Nanobody recognition of bacterial heat shock protein 15

Heat shock protein 15 is a small bacterial RNA-binding protein that associates with the large ribosomal subunit.

Target sequence: MTTIDATDAAVRLDRWLHATRWFKTRSIAVDAINNGRVEINGERAKPAKLVRTGDVLRIRRPPLVHEVVVTGLIERRVAAPLAQAQYAETAASIAARSRLEEQLALARVVEERRGGKLDRKDRRARERLKRSPDWAGNDGNPPT

The binder is a nanobody of 112 residues, with the starting sequence: EVQLVESGGGLVQAGGSLRLSCVASGITLDGKPLAWYRQPPGNERDWVATIVDDDTYYADSVKGRFTVSRDNAKNTLYLQMNSLEPEDTATYYCWDKTSKIWGQGTLVTVSS

In silico complex, binder last:
């Protein structure tokens, strides 16, 4: 037994991300971690890295970034209300995400008023935002 | 040679208050997520509180009684503990989540 604690409660990062519905499958969570889209406490991690309560995660779904504090640990995927109870998004993260969503909505309105003159460029940008990798945004999973 | 030094622990009667300090050297605390943990005698280390910028997060067992804060100019993290109960008896540690450094801890004993 180490001097720190041999029995600290912890869950693998890839499993926690799947269990809390940040990613639709564990395999998708593993890919996101390996591509540098998930950090624990300011550092890139491996899928097997252990998550504990109190850890701060940064989860990237371009162009969105979510910063959450882990408040609970689960290993198996659960319904959205229980999944959302396992973390708290920081106020700064919520505000930044809301501002970006507003900017995207305004850009859509401006394009419609201009008659689509910048249509290809703006549409491609909007499509990249809507088609964020592997996160299940199309079926109404927790963050947009 | 990053060091975190906790202080402010001691013996206090139930219902009392203590303020813990954690002074860092070798790193700056500004811009880092910081936390307090505690280890009750013979038990696992439990999360107490986390501060990210100006936002604070607490374990359910301490909400409303404990307040985490920091003073970036003094490179110090604080834990104000009010309405202490015997179940709060533990060694308290501050933790810089970025560097993964633990302090030596400061013992808090709450008597009934």

Both chains are numbered sequentially, without an antibody numbering scheme. The site on the target comprises strand residues G54, D55, V56, E67, V69, V70, A88 and E89, loop residues N41, E43, R52, T53, T71 and T90, and A91 in a helix. All structures and outcomes described here are computed predictions, untested by experiment.

At the start, binder framework residues Y37 and W47 meet the target around T53, and P33 in CDR1 rests on target V56. CDR2 spans target G54, V69, T90 and A91, while CDR3 reaches target N41 and D55. Each round alters the running best, initially the starting design, and is judged against it. Replacements always name binder residues.

Round 1. The interface with the target after T50->V + D55->Y is plausibly far less stable. In CDR2, binder T50 donates or accepts a hydrogen bond at the backbone of target G54 and touches V69, while binder D55 bonds to the backbone of target A91. Valine lacks the hydroxyl, and tyrosine is much bulkier than aspartate. The variant has no reliably predicted position on the target, and either change could be responsible.

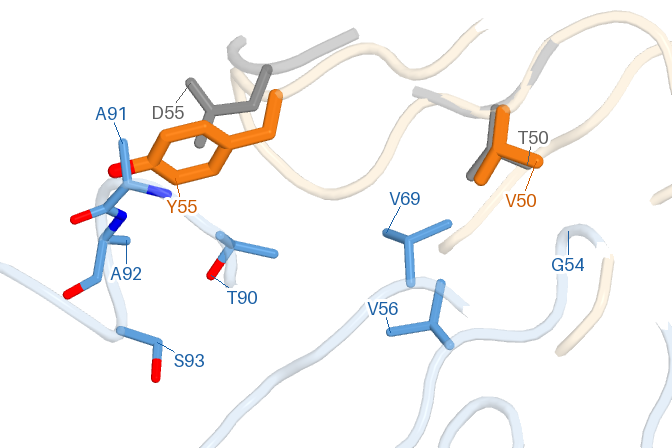
T50->V + D55->Y laid onto the earlier pose, with old side chains gray, new ones orange and target residues, including G54, V69 and A91, blue. Throughout, dashed lines are the polar contacts of just the one model drawn; the text goes by what most predictions agree on, which may be fewer bonds.

Round 2. For the binder in complex with the target, V52->Q + Y57->K is predicted to reduce affinity sharply. These CDR2 residues cover a largely nonpolar surface, V52 lying against target V56 and T90, and Y57 against target V69, A88 and T90. No dependable pose emerges for the variant. Trading a ring for a charged chain is a likely cost, though the glutamine may contribute.

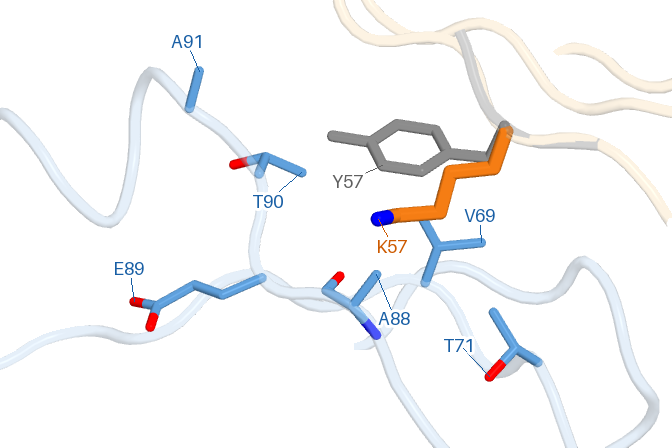
Y57->K laid onto the earlier pose, near target V69, A88 and T90.

Round 3. Assuming the binder acquires T50->Y, the complex is expected to be much less stable. This single replacement is enough to leave the binding pose uncertain. The space beside target G54 and V69 accommodates a small threonine and probably cannot take an aromatic ring.

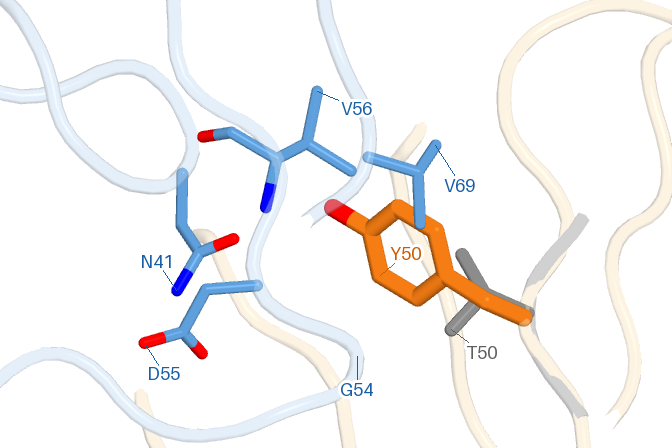
T50->Y laid onto the earlier pose, near target G54, V56 and V69.

Round 4. The interface after D55->S + T98->F is plausibly less stable. Serine is shorter than binder D55 and may not reach the backbone of target A91. In CDR3, T98 only grazes target N41 and E43, polar neighbours with little to offer phenylalanine. The model cannot place the variant with confidence, so both explanations remain tentative.

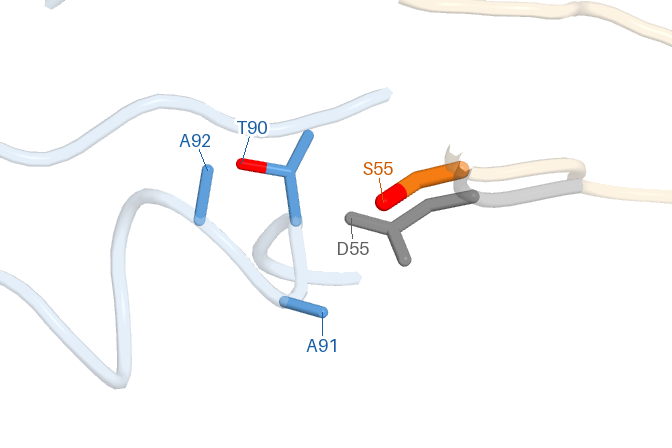
D55->S beside target T90, A91 and A92.

Round 5. The Y57->L + K97->N variant is predicted to bind far more weakly. Leucine offers less surface than tyrosine to target V69, A88 and T90. Binder K97, in CDR3, touches target N41, bonds to the G54 backbone and forms a salt bridge with target D55, which neutral asparagine cannot do. With the pose unresolved, the loss cannot be assigned to either position.

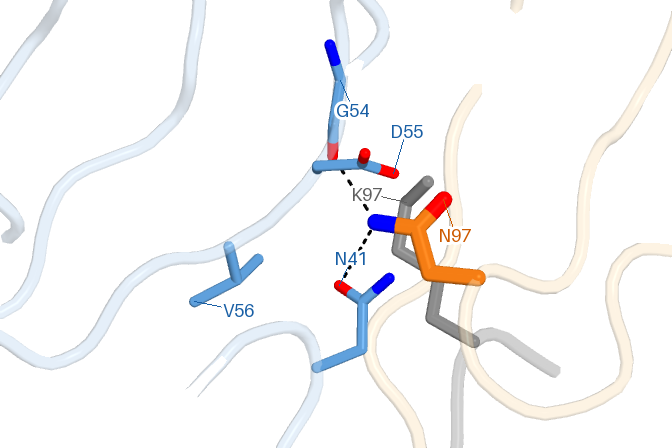
K97->N beside target N41, G54 and D55.

Round 6. With Y57->W + T98->V, the complex is expected to be less stable, and its geometry is uncertain. Tryptophan keeps an aromatic side chain at position 57 but may be too large for the patch around target V69 and A88. Valine, meanwhile, removes a hydroxyl near target N41 and E43.

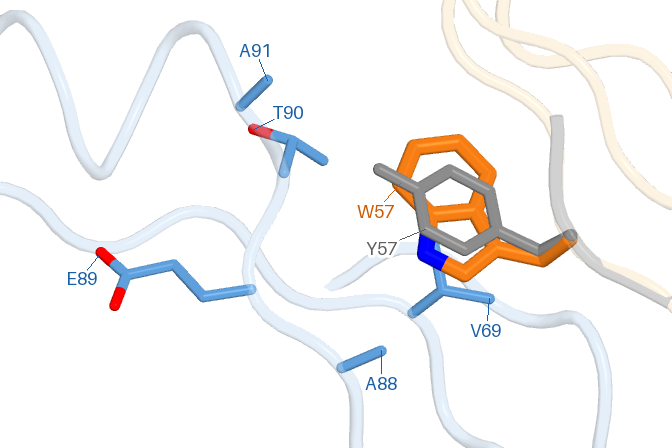
Y57->W laid onto the earlier pose, near target V69, A88 and T90.

Round 7. The interface after P33->E + T98->S is plausibly much less stable. Glutamate puts a negative charge where proline touches hydrophobic target V56, not far from acidic target D55. That seems a greater disturbance than trimming the peripheral threonine to serine, but the changes come together and yield no trustworthy pose.

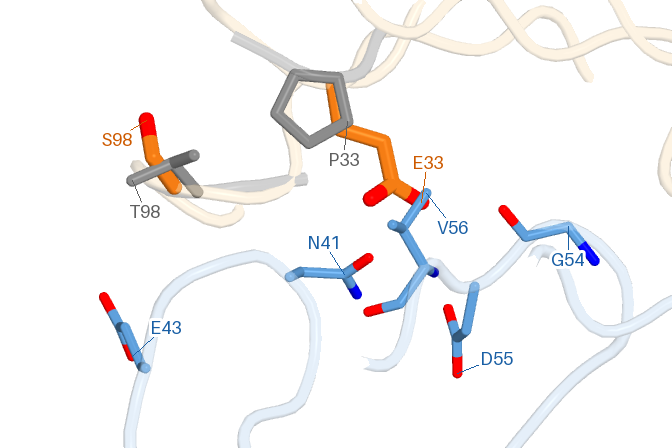
P33->E + T98->S laid onto the earlier pose, near target N41, E43, D55 and V56.

Round 8. V52->A is predicted to be an affinity-reducing change. Alanine lacks the two methyl groups with which valine can reach target V56 and T90, and the variant finds no settled orientation. Shrinking this side chain with nothing to compensate probably leaves a gap. The starting design remains the running best.

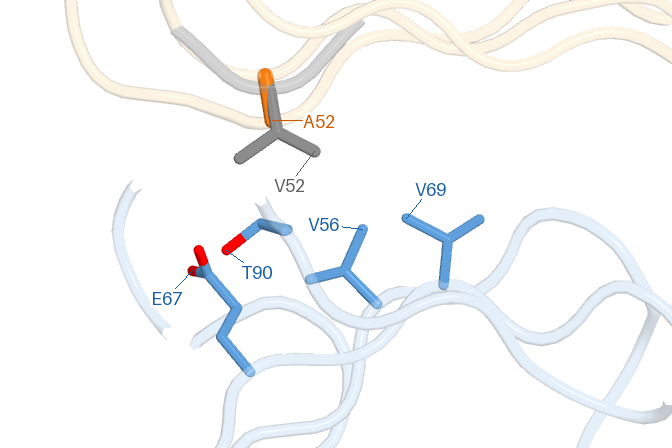
V52->A laid onto the earlier pose, near target V56, V69 and T90.

Round 9. Assuming the binder acquires K97->L + T98->N, the complex is expected to be far more stable. L97 keeps contact with target N41 but gives up lysine's bond to G54 and salt bridge with target D55. N98 bonds to the N41 backbone, which threonine hardly reached, and binder K100 gains a salt bridge with target E43. Binder P33 and V52 both lose target V56. A better fit of CDR3 to the N41 loop apparently outweighs the losses, though neither replacement can be credited alone. Both carry forward in the new running best.

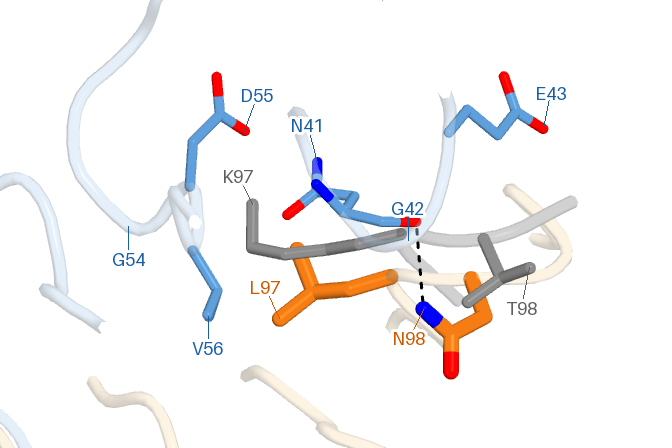
K97->L + T98->N beside target N41, E43, G54 and D55.

Round 10. The interface after L97->Q is plausibly as stable as before. Glutamine touches target N41 as leucine does, but the binder shifts. Its P33 reaches target V56, its W95 meets N41 and its E44 pairs with target R52, while Y37 and T50 lose their backbone bonds and T50 leaves target V69. These exchanges seem to cancel, suggesting that position 97 need not be hydrophobic. The running best keeps L97.

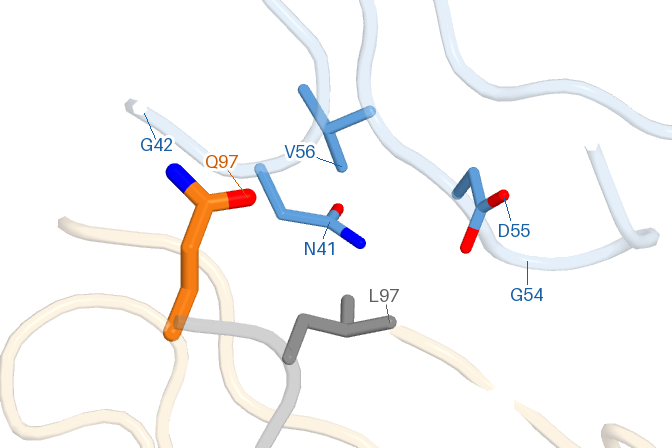
L97->Q beside target N41, G54 and V56.

Round 11. The T50->I + L97->F variant is predicted to lose a great deal of affinity, and it cannot be positioned reliably. Isoleucine removes the hydroxyl beside target G54 and adds bulk, while phenylalanine may crowd the area around target N41. Every variant so far that replaces T50 fares badly, although only the tyrosine is tested alone.

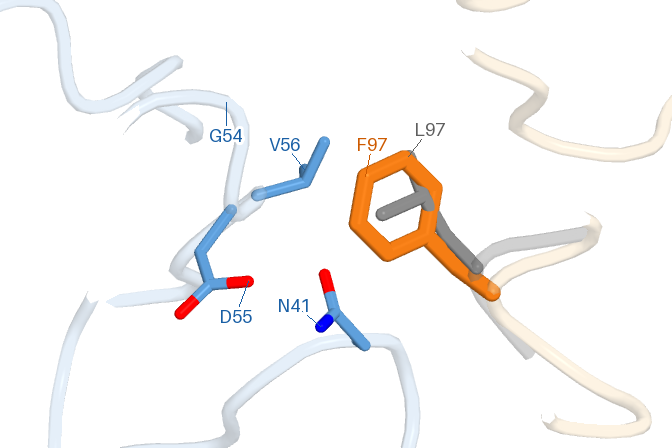
L97->F laid onto the earlier pose, near target N41, G54 and V56.

Round 12. With Y57->F, the complex is expected to be more stable. The ring still covers target V69, A88 and T90, and binder D55 now sits closely against target A91. The only chemical difference is the missing hydroxyl, which has no evident bonding partner on the target. This mostly nonpolar patch therefore seems to prefer a plain ring. F57 joins the running best.

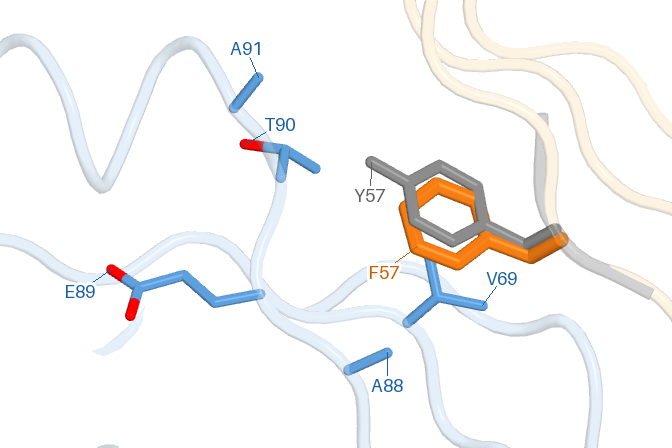
Y57->F beside target V69, A88, T90 and A91.

Round 13. The interface after V52->P + L97->F is plausibly less stable. Proline preserves the contact with target T90, and phenylalanine touches target G54 as well as N41. Binder K100 moves away from the like charge of target K49, but N98 loses its bond to the N41 backbone. The larger ring may displace CDR3, or proline may strain CDR2. The variant is set aside.

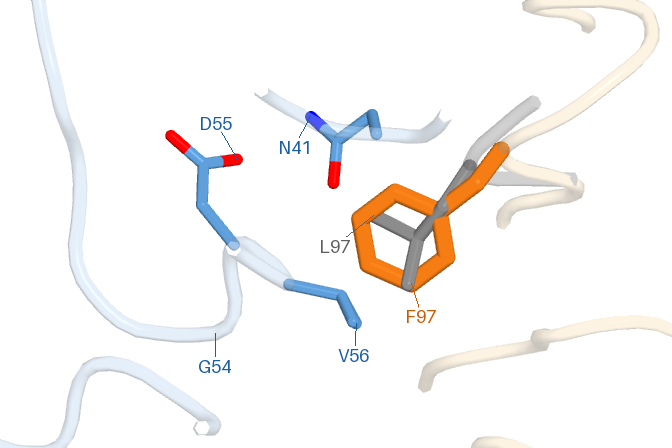
L97->F beside target N41, G54 and V56.

Round 14. F57->Y + K100->R is predicted to reduce affinity greatly. Tyrosine touches the same target residues as phenylalanine but reverses the gain of round 12. Arginine, though still positive, loses the salt bridge with target E43 and stays close to positive target K49. Since the drop exceeds that earlier gain, the arginine probably adds a cost of its own.

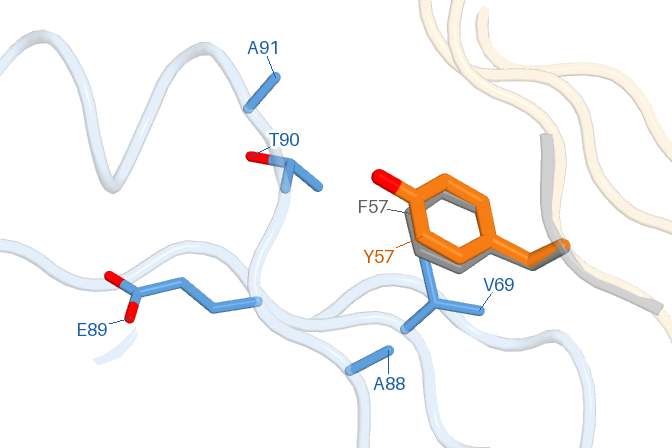
F57->Y beside target V69, A88 and T90.

Round 15. Should the binder acquire L97->Q + K100->N, the complex is expected to be less stable. Q97 touches target N41 and adds a bond to the G54 backbone. However, N100 makes no lasting contact, so the salt bridge with target E43 disappears, and binder N98 loses its bond to N41. Given the neutral result for Q97 in round 10, removing the lysine is the likelier cause, even though it ends the repulsion from target K49.

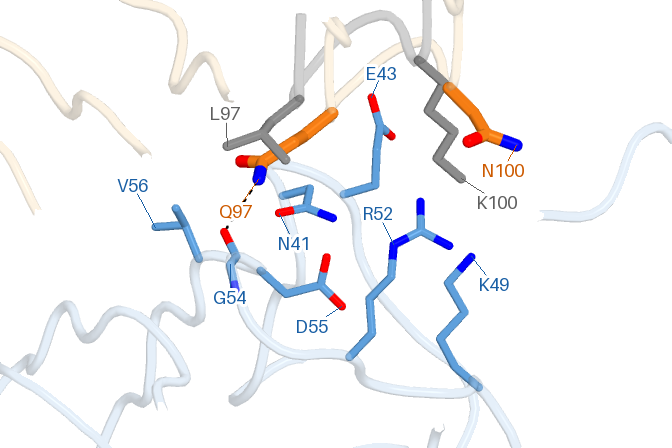
L97->Q + K100->N beside target N41, E43, K49 and G54.

Round 16. The interface after P33->M + V52->N is plausibly more stable. Methionine lies against target V56, which proline only brushes in the running best, whereas N52 has just a faint contact with target T90. The binder shifts, bringing its L97 onto V56, its W95 onto N41 and its K100 into a bond with the N41 backbone. Binder Y37 and T50 lose their backbone bonds, and T50 leaves target V69. Fuller coverage of V56 and N41 may explain the gain, which belongs to the pair. Both replacements enter the running best.

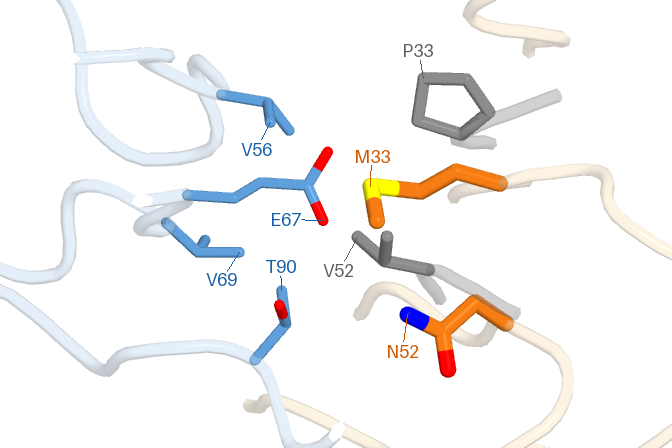
P33->M + V52->N beside target V56, V69 and T90.

Round 17. The F57->L + L97->F variant is predicted to bind much more weakly. L57 reaches target V69 and A88 but not T90, and F97 keeps target V56 but loses N41. Binder W47 also withdraws from V69, and W95 and K100 lose close contact with N41. Both regions seem to loosen, in keeping with the earlier variants carrying either replacement. The running best is unchanged.

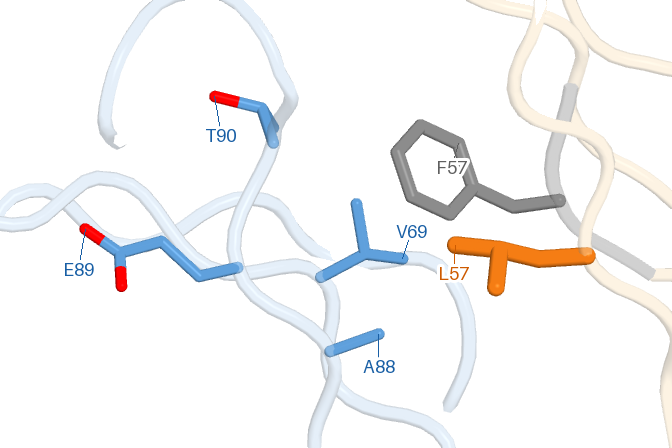
F57->L beside target V69, A88 and T90.

The best design overall is that of round 16, carrying P33->M + V52->N + Y57->F + K97->L + T98->N. It has a confidently modelled interface and is predicted to bind far better than the starting design.

Final sequence: EVQLVESGGGLVQAGGSLRLSCVASGITLDGKMLAWYRQPPGNERDWVATINDDDTFYADSVKGRFTVSRDNAKNTLYLQMNSLEPEDTATYYCWDLNSKIWGQGTLVTVSS

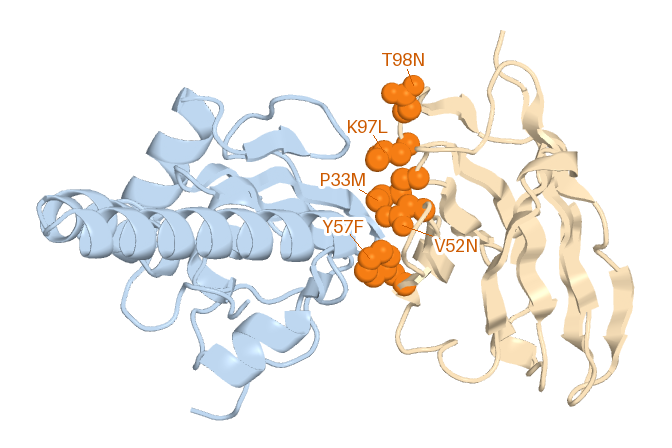
The whole final complex, with the target pale blue, the binder pale orange and side chains that differ from the start as orange spheres.

On this target, the predictions favor a binder that covers the nonpolar strand residues and also engages the N41 loop. Phenylalanine at binder position 57 suits target V69, A88 and T90, with framework W47 alongside on target T53, G54, V69 and T71. Binder D55 supplies a hydrogen bond to the backbone of target A91. Methionine at 33 and leucine at 97 cover target V56, and binder W95 and L97 meet N41. Lysine at 100 bonds to the N41 backbone and pairs with target E43. Asparagines at 52 and 98 are supported only as members of favorable pairs, and neither is a main contact in the final pose.

The predictions disfavor tyrosine at 50 and alanine at 52, and prefer position 57 without its hydroxyl. With less certainty, because these replacements come in pairs, they argue against valine or isoleucine at 50, glutamate at 33, lysine, leucine or tryptophan at 57, phenylalanine at 97, and replacing binder D55 or K100. A salt bridge to target D55 appears dispensable. What the models favor is nonpolar side chains of fitting size over target V56 and V69, flanked by polar groups that reach N41, E43 and the A91 backbone.